An antibody against this site on YgiN, a quinol monooxygenase from Paenibacillus, faces a mixed chemical problem. Helices, strands and loops present aromatic rings and small aliphatic side chains close to acids and lysines, so the binder has to cover greasy surface while accommodating the charges around it. All structures and binding outcomes here come from computation, and none is an experimental measurement.

Target sequence: MIIIHAELVIDSAHREAFLEKARATVEATLREEGNLGYKLYEDADRPNTFLFVEKWASKEAIDLHGKSEYFTSFFAAASGWLQAPFKPEIFVVQAPAQ

Starting antibody Fv: VH: QVQLVQSGAEVKKPGSSVKVSCKASGGTSSVKYLSWVRQAPGQGLEWMGWITFRNGETNYAQKFQGRVIITADESSNTAYMELNSLKSEDTAVYYCAKLNHYLAKVGGKDTEVITVIWGQGTMVTVSS VL: DIVLTQTPLSLPVSLGDQASISCRSSQSLEDIYGRTFLHWYLQKPGQSPKLLIYKVSNRASGVPDRFSGSGSGTDFTLKISRVEAEDLGVYFCSQDQYNQPQTFGAGTKLELK

Predicted starting complex, target first:
Amino acid sequence: MIIIHAELVIDSAHREAFLEKARATVEATLREEGNLGYKLYEDADRPNTFLFVEKWASKEAIDLHGKSEYFTSFFAAASGWLQAPFKPEIFVVQAPAQ
Amino acid sequence: QVQLVQSGAEVKKPGSSVKVSCKASGGTSSVKYLSWVRQAPGQGLEWMGWITFRNGETNYAQKFQGRVIITADESSNTAYMELNSLKSEDTAVYYCAKLNHYLAKVGGKDTEVITVIWGQGTMVTVSS
Amino acid sequence: DIVLTQTPLSLPVSLGDQASISCRSSQSLEDIYGRTFLHWYLQKPGQSPKLLIYKVSNRASGVPDRFSGSGSGTDFTLKISRVEAEDLGVYFCSQDQYNQPQTFGAGTKLELK
């Protein structure tokens, strides 16, 4: 199982546009067969600092996600709204016990 | 359109420090973060670090850790790069730069477009 | 750090020639989402670098279609189909993977024979 922590620091002027695209991306991503979880969080003390917590069955599942139009469109827009460079963390972990 | 305007050339002695400024001006948007890159004469480009204007968060290249101090003043849209304990090897042109990302349609498909804004460069010469 | 190795370091040409420049990275430049942040710059004497190609194969605004980029993984190529006088200068590849310090190739000087 692969976990991704994708932090995005978003310009406050684009918060609402970001959230609209992000919600659509979450909804679509949860329907992908290889996705095991996909949630957006916001830092309680830092408005507009967001974290995607992503859980994937395999690298292949992530590759398919990365090619989707909804992800590429979302990330292209979000990249233009960043207040800091994007710095994702990737963890390769054993899947939890069933 | 944003422009990055840097301070003028400097001549320094070994062991001293230099502080180069980079002011973002023009256009309607402020620069949120930027990088510093240097180029020794006849050499390639070398990334030094980046800074965010909002909170002053920095990330330095390992080679410069402990000698470089990058700061920013959000109210003036100006970033500064200070390099301490100068050596002749630090003779270079110092650039500030910002990559910009935006969404555009290319051939009917949503595509991330990248542009880059470079400062004009600041020559720093370190000689005895 | 990711090392980018450019070949050749000097490329003598005649105007109208095709030119080809290689950039090889010490590791894959593909990120976890399958995107590759490999760029090409042209720098003329006394000027700042100018972006030519971004993300392997995309021409920056105003860049003529005689410039093309290709490659994947660790091997990348910049091609100029017919060299013009304005194309002379030093070409750099660069990577800016999110979790890596930005790095640059040593440069390829495109010059007249």

Residues are numbered sequentially along each chain, without a standard antibody scheme. Each candidate is made from the best design so far and compared with it.

## Candidate 1: the CDR-H1 loop

What happens with heavy T28S?

Result: The modelled interface improves, and the replacement is kept. Serine retains threonine's hydroxyl and drops its methyl group. Neither residue touches the target steadily, so the contacts do not explain the gain.

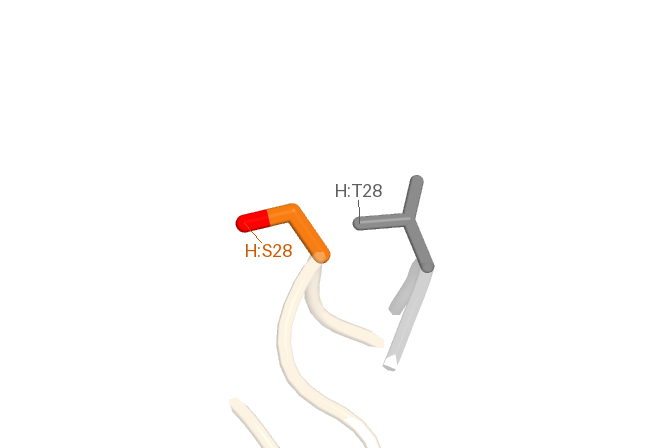
Heavy T28S, with no target residue near enough to draw; close-ups show the old side chain in gray, the new in orange and target residues in blue. Here and below, any dashes link polar atoms that lie close in one sampled model; the description keeps to bonds found in a majority of the models.

## Candidate 2: a ring in CDR-H2

How does heavy R54Y fare?

Result: This is a predicted gain, and tyrosine is carried forward. Arginine only grazes target Q83, whereas tyrosine rests against both that loop residue and target V9 on a strand. A broad, uncharged ring plausibly covers this partly nonpolar patch better than a flexible cation does.

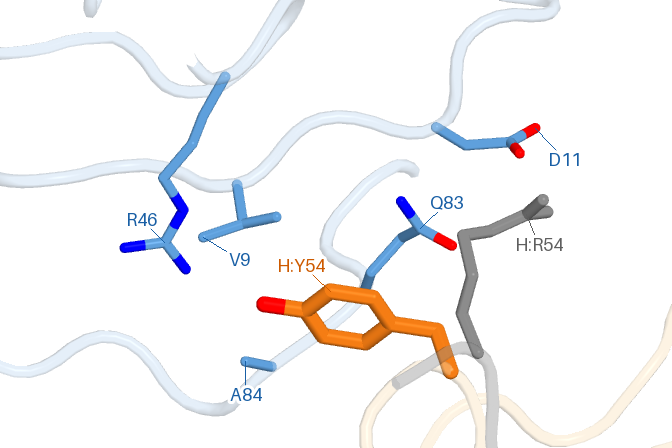
Heavy R54Y beside target V9, D11, R46, Q83 and A84.

## Candidate 3: an amide in CDR-H2

What does heavy Y54Q do?

Result: The candidate comes out far behind in the prediction. Glutamine still meets target Q83 but misses V9, and heavy Y33 loses its contact with target L82. The slimmer, polar side chain probably supplies too little nonpolar surface, so tyrosine stays.

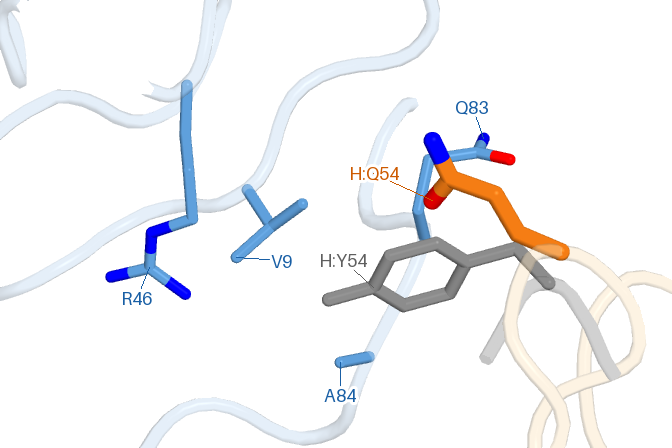
Heavy Y54Q with target V9, R46, Q83 and A84.

## Candidate 4: an isomer in CDR-L1

Does moving a branch with light I32L matter?

Result: The prediction hardly moves, and isoleucine stays. It lies against target I4, K59, I62 and I90, while leucine keeps I4 and trades the others for P88. The area seems to accommodate either hydrophobic shape.

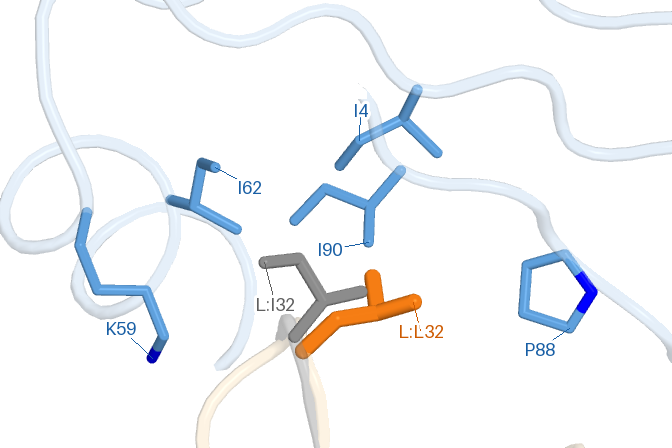
Light I32L among target I4, K59, I62, P88 and I90.

## Candidate 5: trimming polar groups

What comes of heavy Y33F/T58A together with light R35M?

Result: The combination is a better predicted binder, and all three replacements are carried forward. Heavy F33 lies along target L82, Q83, A84 and P85 just as tyrosine did, so those contacts need no hydroxyl. Heavy 58 makes no steady contact before or after.

Light R35 only brushes target G66, F71 and F75, while methionine settles against the two helical phenylalanines, natural partners for its flexible, nonpolar side chain. Light E30 also gains a salt bridge to target K59. The gain cannot be assigned to any single replacement.

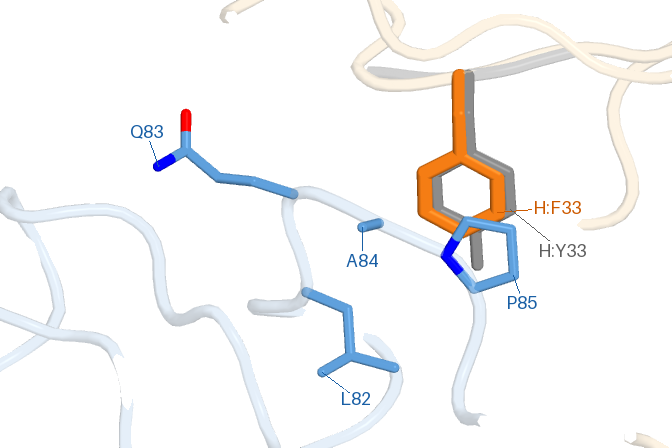
Heavy Y33F against target L82, Q83, A84 and P85.

## Candidate 6: a longer acid in CDR-H3

What is the effect of heavy D110E?

Result: Predicted binding is essentially unchanged, so aspartate remains. It has no steady partner in the best design so far, while the longer glutamate forms a salt bridge with target K21 on a helix. The cost of shedding water and restraining flexible side chains may cancel that attraction.

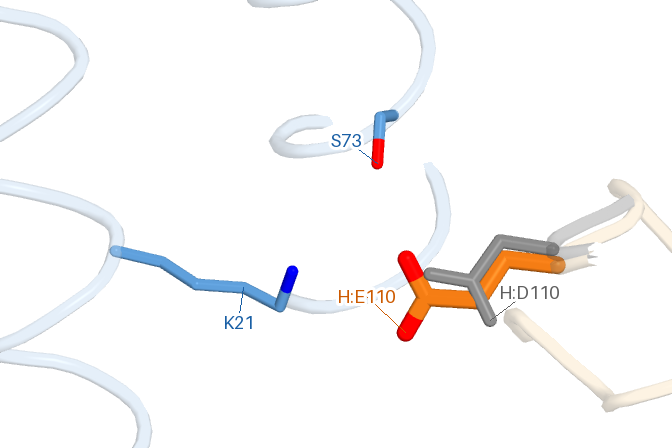
Heavy D110E near target K21 and S73.

## Candidate 7: CDR-H3 and CDR-L1 together

How does the model respond to heavy Y102H/L103I with light Y33V?

Result: The modelled interface deteriorates sharply, and none is kept. Light Y33 nestles among target I4, E54, I62, H65, F71 and F86 and hydrogen-bonds to E54; valine reaches only I62. Heavy 103 keeps target A76 but loses S73 and A77, and heavy 102 gives up its faint touch on target A76 and G80.

Elsewhere, heavy K32 leaves target D11, heavy F33 leaves target L82, and heavy E57 loses its salt bridge to target K87. Vacating the tyrosine's pocket is a likely contributor, though this candidate does not isolate it.

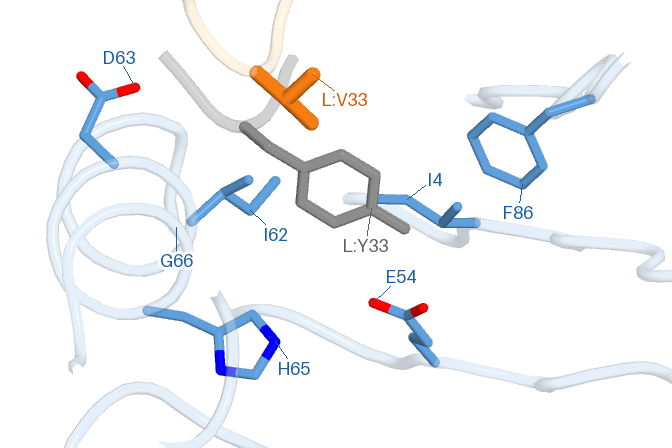
Light Y33V with target I4, E54, I62, H65 and F86 among the surrounding residues.

## Candidate 8: changes across three loops

What follows from heavy S28T/Y54I plus light Y98F?

Result: The candidate finishes about level in the prediction and is not adopted. Heavy 28 remains out of contact. Heavy I54 keeps target Q83 but loses V9, while light F98 retains the tyrosine's contacts with target F86 and P88 and adds F75.

Gains and losses could be offsetting each other. Still, touching target V9 is evidently not essential in this combination, and hydrophobic bulk at heavy 54 may account for some of tyrosine's value.

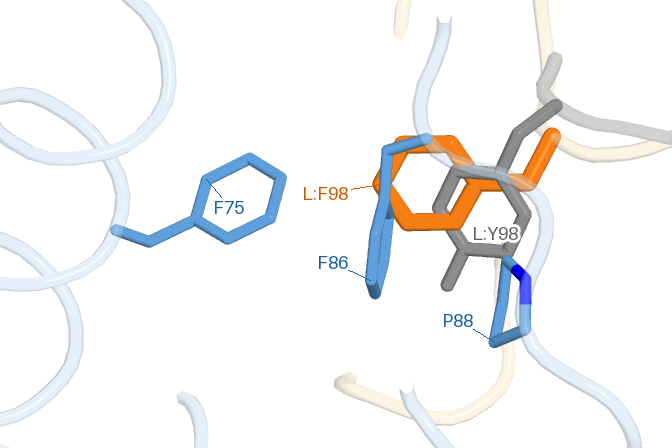
Light Y98F beside target F75, F86 and P88.

## Candidate 9: the isomer in a new setting

How does light I32L behave now that light M35 is nearby?

Result: Again there is no clear predicted change, and isoleucine is retained. Leucine holds target I4 and I90 and adds P88, but lets go of K59 and I62. The salt bridge from light E30 to target K59 also disappears, at little apparent net cost.

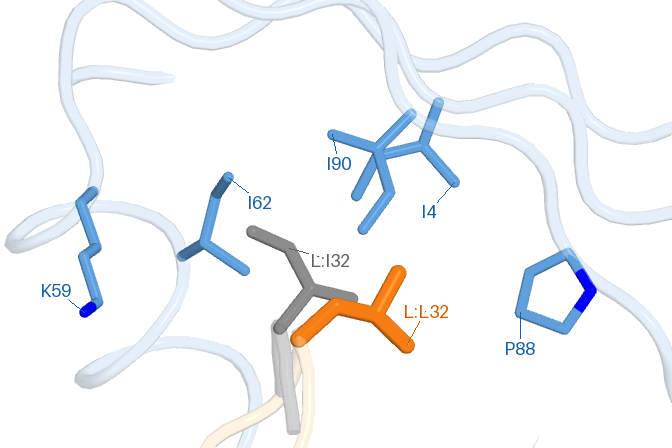
Light I32L with target I4, K59, I62, P88 and I90.

## Candidate 10: exchanging two light-chain rings

What happens when heavy L103I joins light Y33S/Y98L?

Result: By the model, this candidate is much less likely to bind, and it is dropped. No reliable bound arrangement emerges, so its new contacts cannot be described. The replacements remove the ring beside target E54 and the ring on target F86 and P88, and reshape the side chain facing target S73, A76 and A77. Disturbing these together may leave too little to position the antibody.

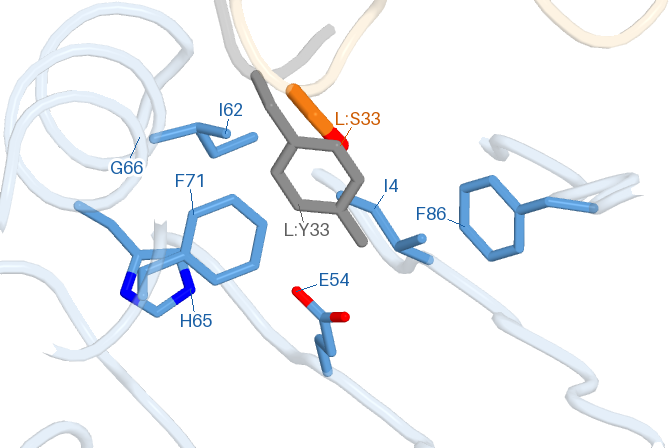
Light Y33S, laid onto the earlier design's pose, with target I4, E54, I62, H65, F71 and F86.

## Candidate 11: a cation, a branch and an amide

Where does heavy Y54R/L103V with light Y98N land?

Result: It brings a large predicted loss and is set aside. Heavy R54 meets target Q83 without V9, heavy V103 keeps target A76 and A77 without S73, and light N98 only skims target F86 and P88. Heavy H101 also loses target F75 and A76, and the bridge from heavy E57 to target K87 breaks.

Reverting to arginine undoes an earlier gain, and the smaller side chains probably cover less nonpolar surface, but their shares cannot be separated.

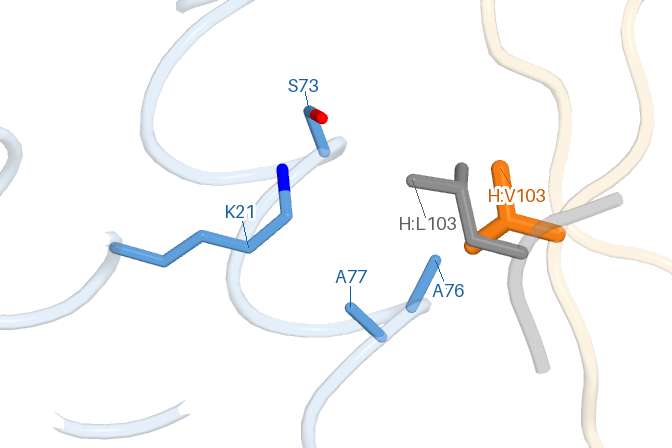
Heavy L103V facing target K21, S73, A76 and A77.

## Candidate 12: an aliphatic residue in CDR-L1

What does light Y33L do on its own?

Result: It makes a poorer predicted binder, so tyrosine stays. Leucine keeps target F71 and F86 and adds F75, but loses I4, I62, H65 and E54, including the hydrogen bond. Neighboring light I32 leaves target K59 and I62 and picks up P88.

Hydrophobicity alone appears insufficient. Tyrosine offers both a long, flat ring and a hydroxyl that can donate a hydrogen bond to the acid, although this replacement does not tell us which matters more.

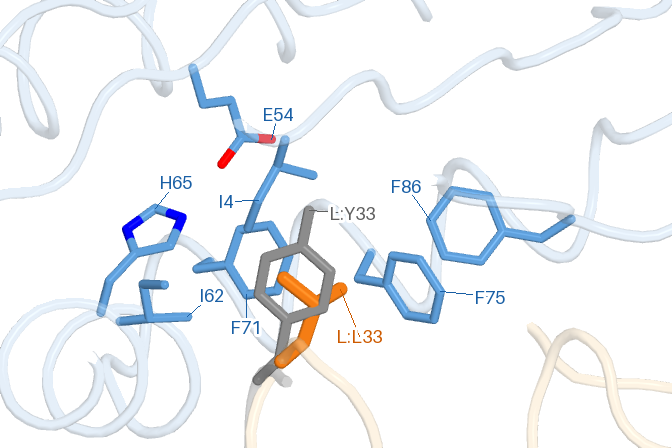
Light Y33L among target I4, E54, I62, H65, F71, F75 and F86.

## Candidate 13: a ring and two acids

How do heavy F33I/E112T and light E30Y perform together?

Result: The candidate falls behind in the prediction and is not kept. Heavy I33 holds target Q83, A84 and P85 but loses L82, while heavy T112 preserves the contact with target A76. Light Y30 has no steady partner, giving up glutamate's bridge to target K59 along with its unfavorable closeness to target D63.

Heavy D110 gains a hydrogen bond to target S73, but heavy E57 loses its bridge to target K87, and heavy H101 leaves target F75 and A76. The cost may be spread across several of these changes.

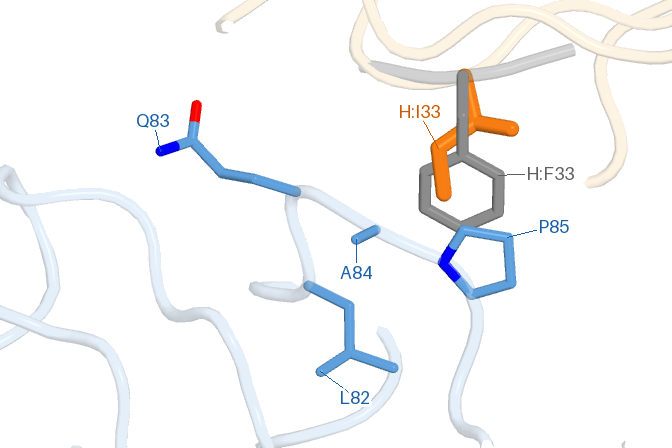
Heavy F33I along target L82, Q83, A84 and P85.

## Candidate 14: an acid in CDR-H2

What about heavy Y54D?

Result: The predicted loss is large, and tyrosine remains. Aspartate has no steady hold on target V9, Q83 or anything else. Heavy K32 also parts from target D11, and light E30 and I32 from target K59. Like glutamine, this short, charged residue probably lacks the nonpolar bulk that the patch favors.

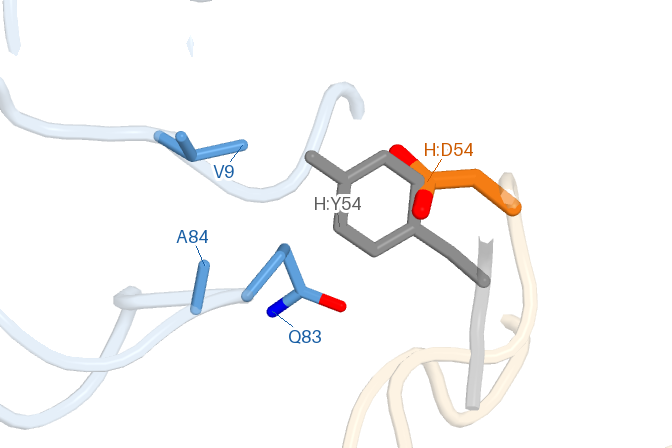
Heavy Y54D near target V9, Q83 and A84.

## Candidate 15: histidine in CDR-H1

Does heavy K32H shift the balance?

Result: The two designs are comparable in the prediction, so lysine stays. Both residues touch target D11 and Q83. Histidine, usually neutral, forfeits the salt bridge with D11 but adds contact with target L82, which may compensate.

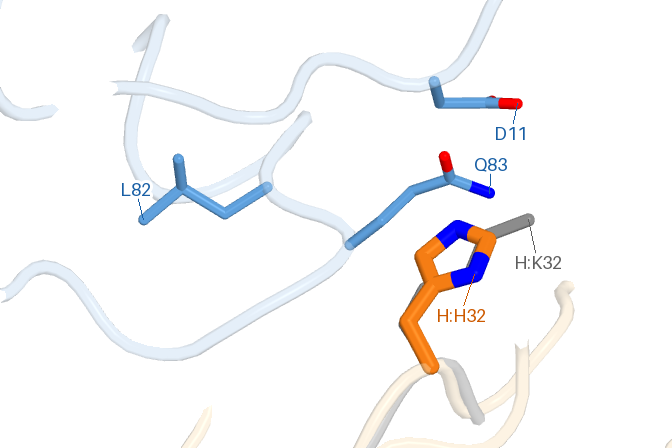
Heavy K32H beside target D11, L82 and Q83.

## Candidate 16: a longer acid in CDR-L1

What changes with light D31E?

Result: The model finds neither a clear gain nor a clear loss, and aspartate is retained. It has only glancing contact with target K59, and glutamate has no steady partner. The backbone of light G34 gains a hydrogen bond to target D63, while light I32 loses target K59 and I62 and heavy K32 loses target D11. These shifts seem roughly to balance.

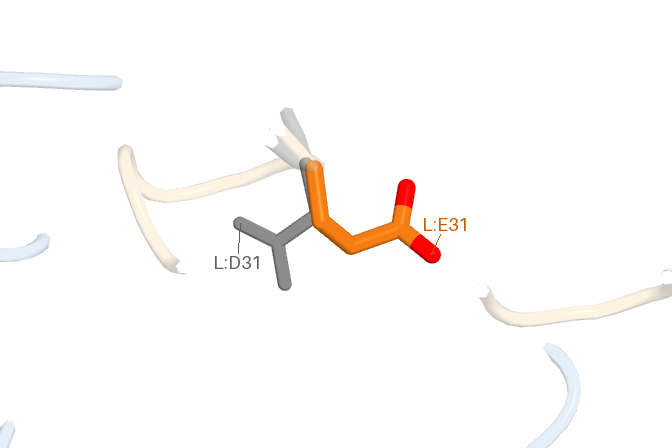
Light D31E, with no target residue near enough to draw.

## Candidate 17: tryptophan in CDR-H3

How does heavy L103W turn out?

Result: The modelled interface deteriorates severely, so leucine stays. Tryptophan keeps target A76 and A77 and trades S73 for K21. Heavy D110 gains a hydrogen bond to target S73, but heavy H101 loses target F75 and A76 and its backbone hydrogen bond with target G80. The bulky indole plausibly disturbs how the loop sits on the helix.

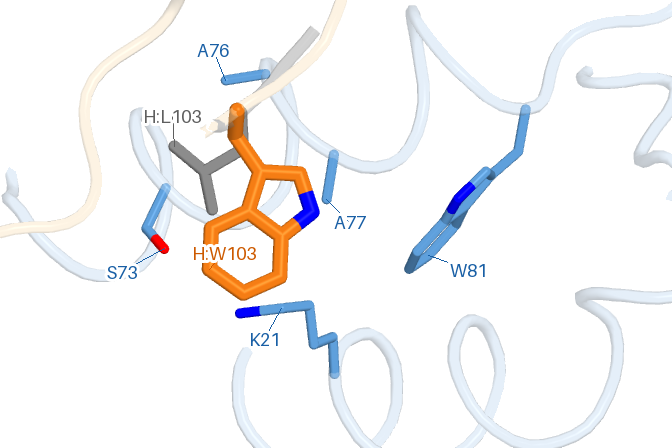
Heavy L103W with target K21, S73, A76, A77 and W81.

## What this target wants

The best design overall is candidate 5, carrying heavy T28S/Y33F/R54Y/T58A and light R35M. It is a far better predicted binder than the start, and the model is confident in its interface.

Final sequence: VH: QVQLVQSGAEVKKPGSSVKVSCKASGGSSSVKFLSWVRQAPGQGLEWMGWITFYNGEANYAQKFQGRVIITADESSNTAYMELNSLKSEDTAVYYCAKLNHYLAKVGGKDTEVITVIWGQGTMVTVSS VL: DIVLTQTPLSLPVSLGDQASISCRSSQSLEDIYGMTFLHWYLQKPGQSPKLLIYKVSNRASGVPDRFSGSGSGTDFTLKISRVEAEDLGVYFCSQDQYNQPQTFGAGTKLELK

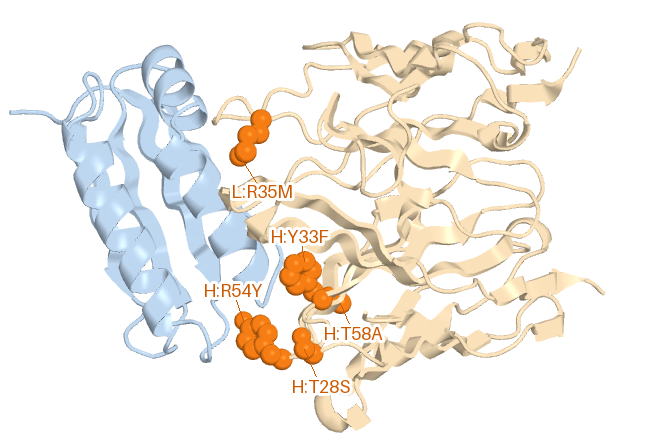
The final complex, with the target in pale blue, the binder in pale orange and side chains that differ from the start as orange spheres.

On the light chain, the predictions favor tyrosine at 33, filling a largely hydrophobic pocket and hydrogen-bonding to target E54. Either isoleucine or leucine serves at 32. Methionine at 35 against target F71 and F75, and an aromatic ring at 98 against target F86 and P88, also look suitable, though both are tested only in combinations.

On the heavy chain, they favor nonpolar bulk at 54, with tyrosine best supported, and leucine at 103 against the small helical residues S73, A76 and A77 of the target. A ring at heavy 33 covers the target loop from L82 to P85, aided by heavy W50 and T52. Heavy H101 holds the target's helix and the backbone of G80, while heavy E57 pairs with target K87.

The predictions argue against short polar or acidic residues at heavy 54, tryptophan at heavy 103, and giving up the tyrosine at light 33. An extra salt bridge brings no predicted benefit by itself; well-fitted nonpolar side chains, with a polar group where the target offers a partner, appear to matter more.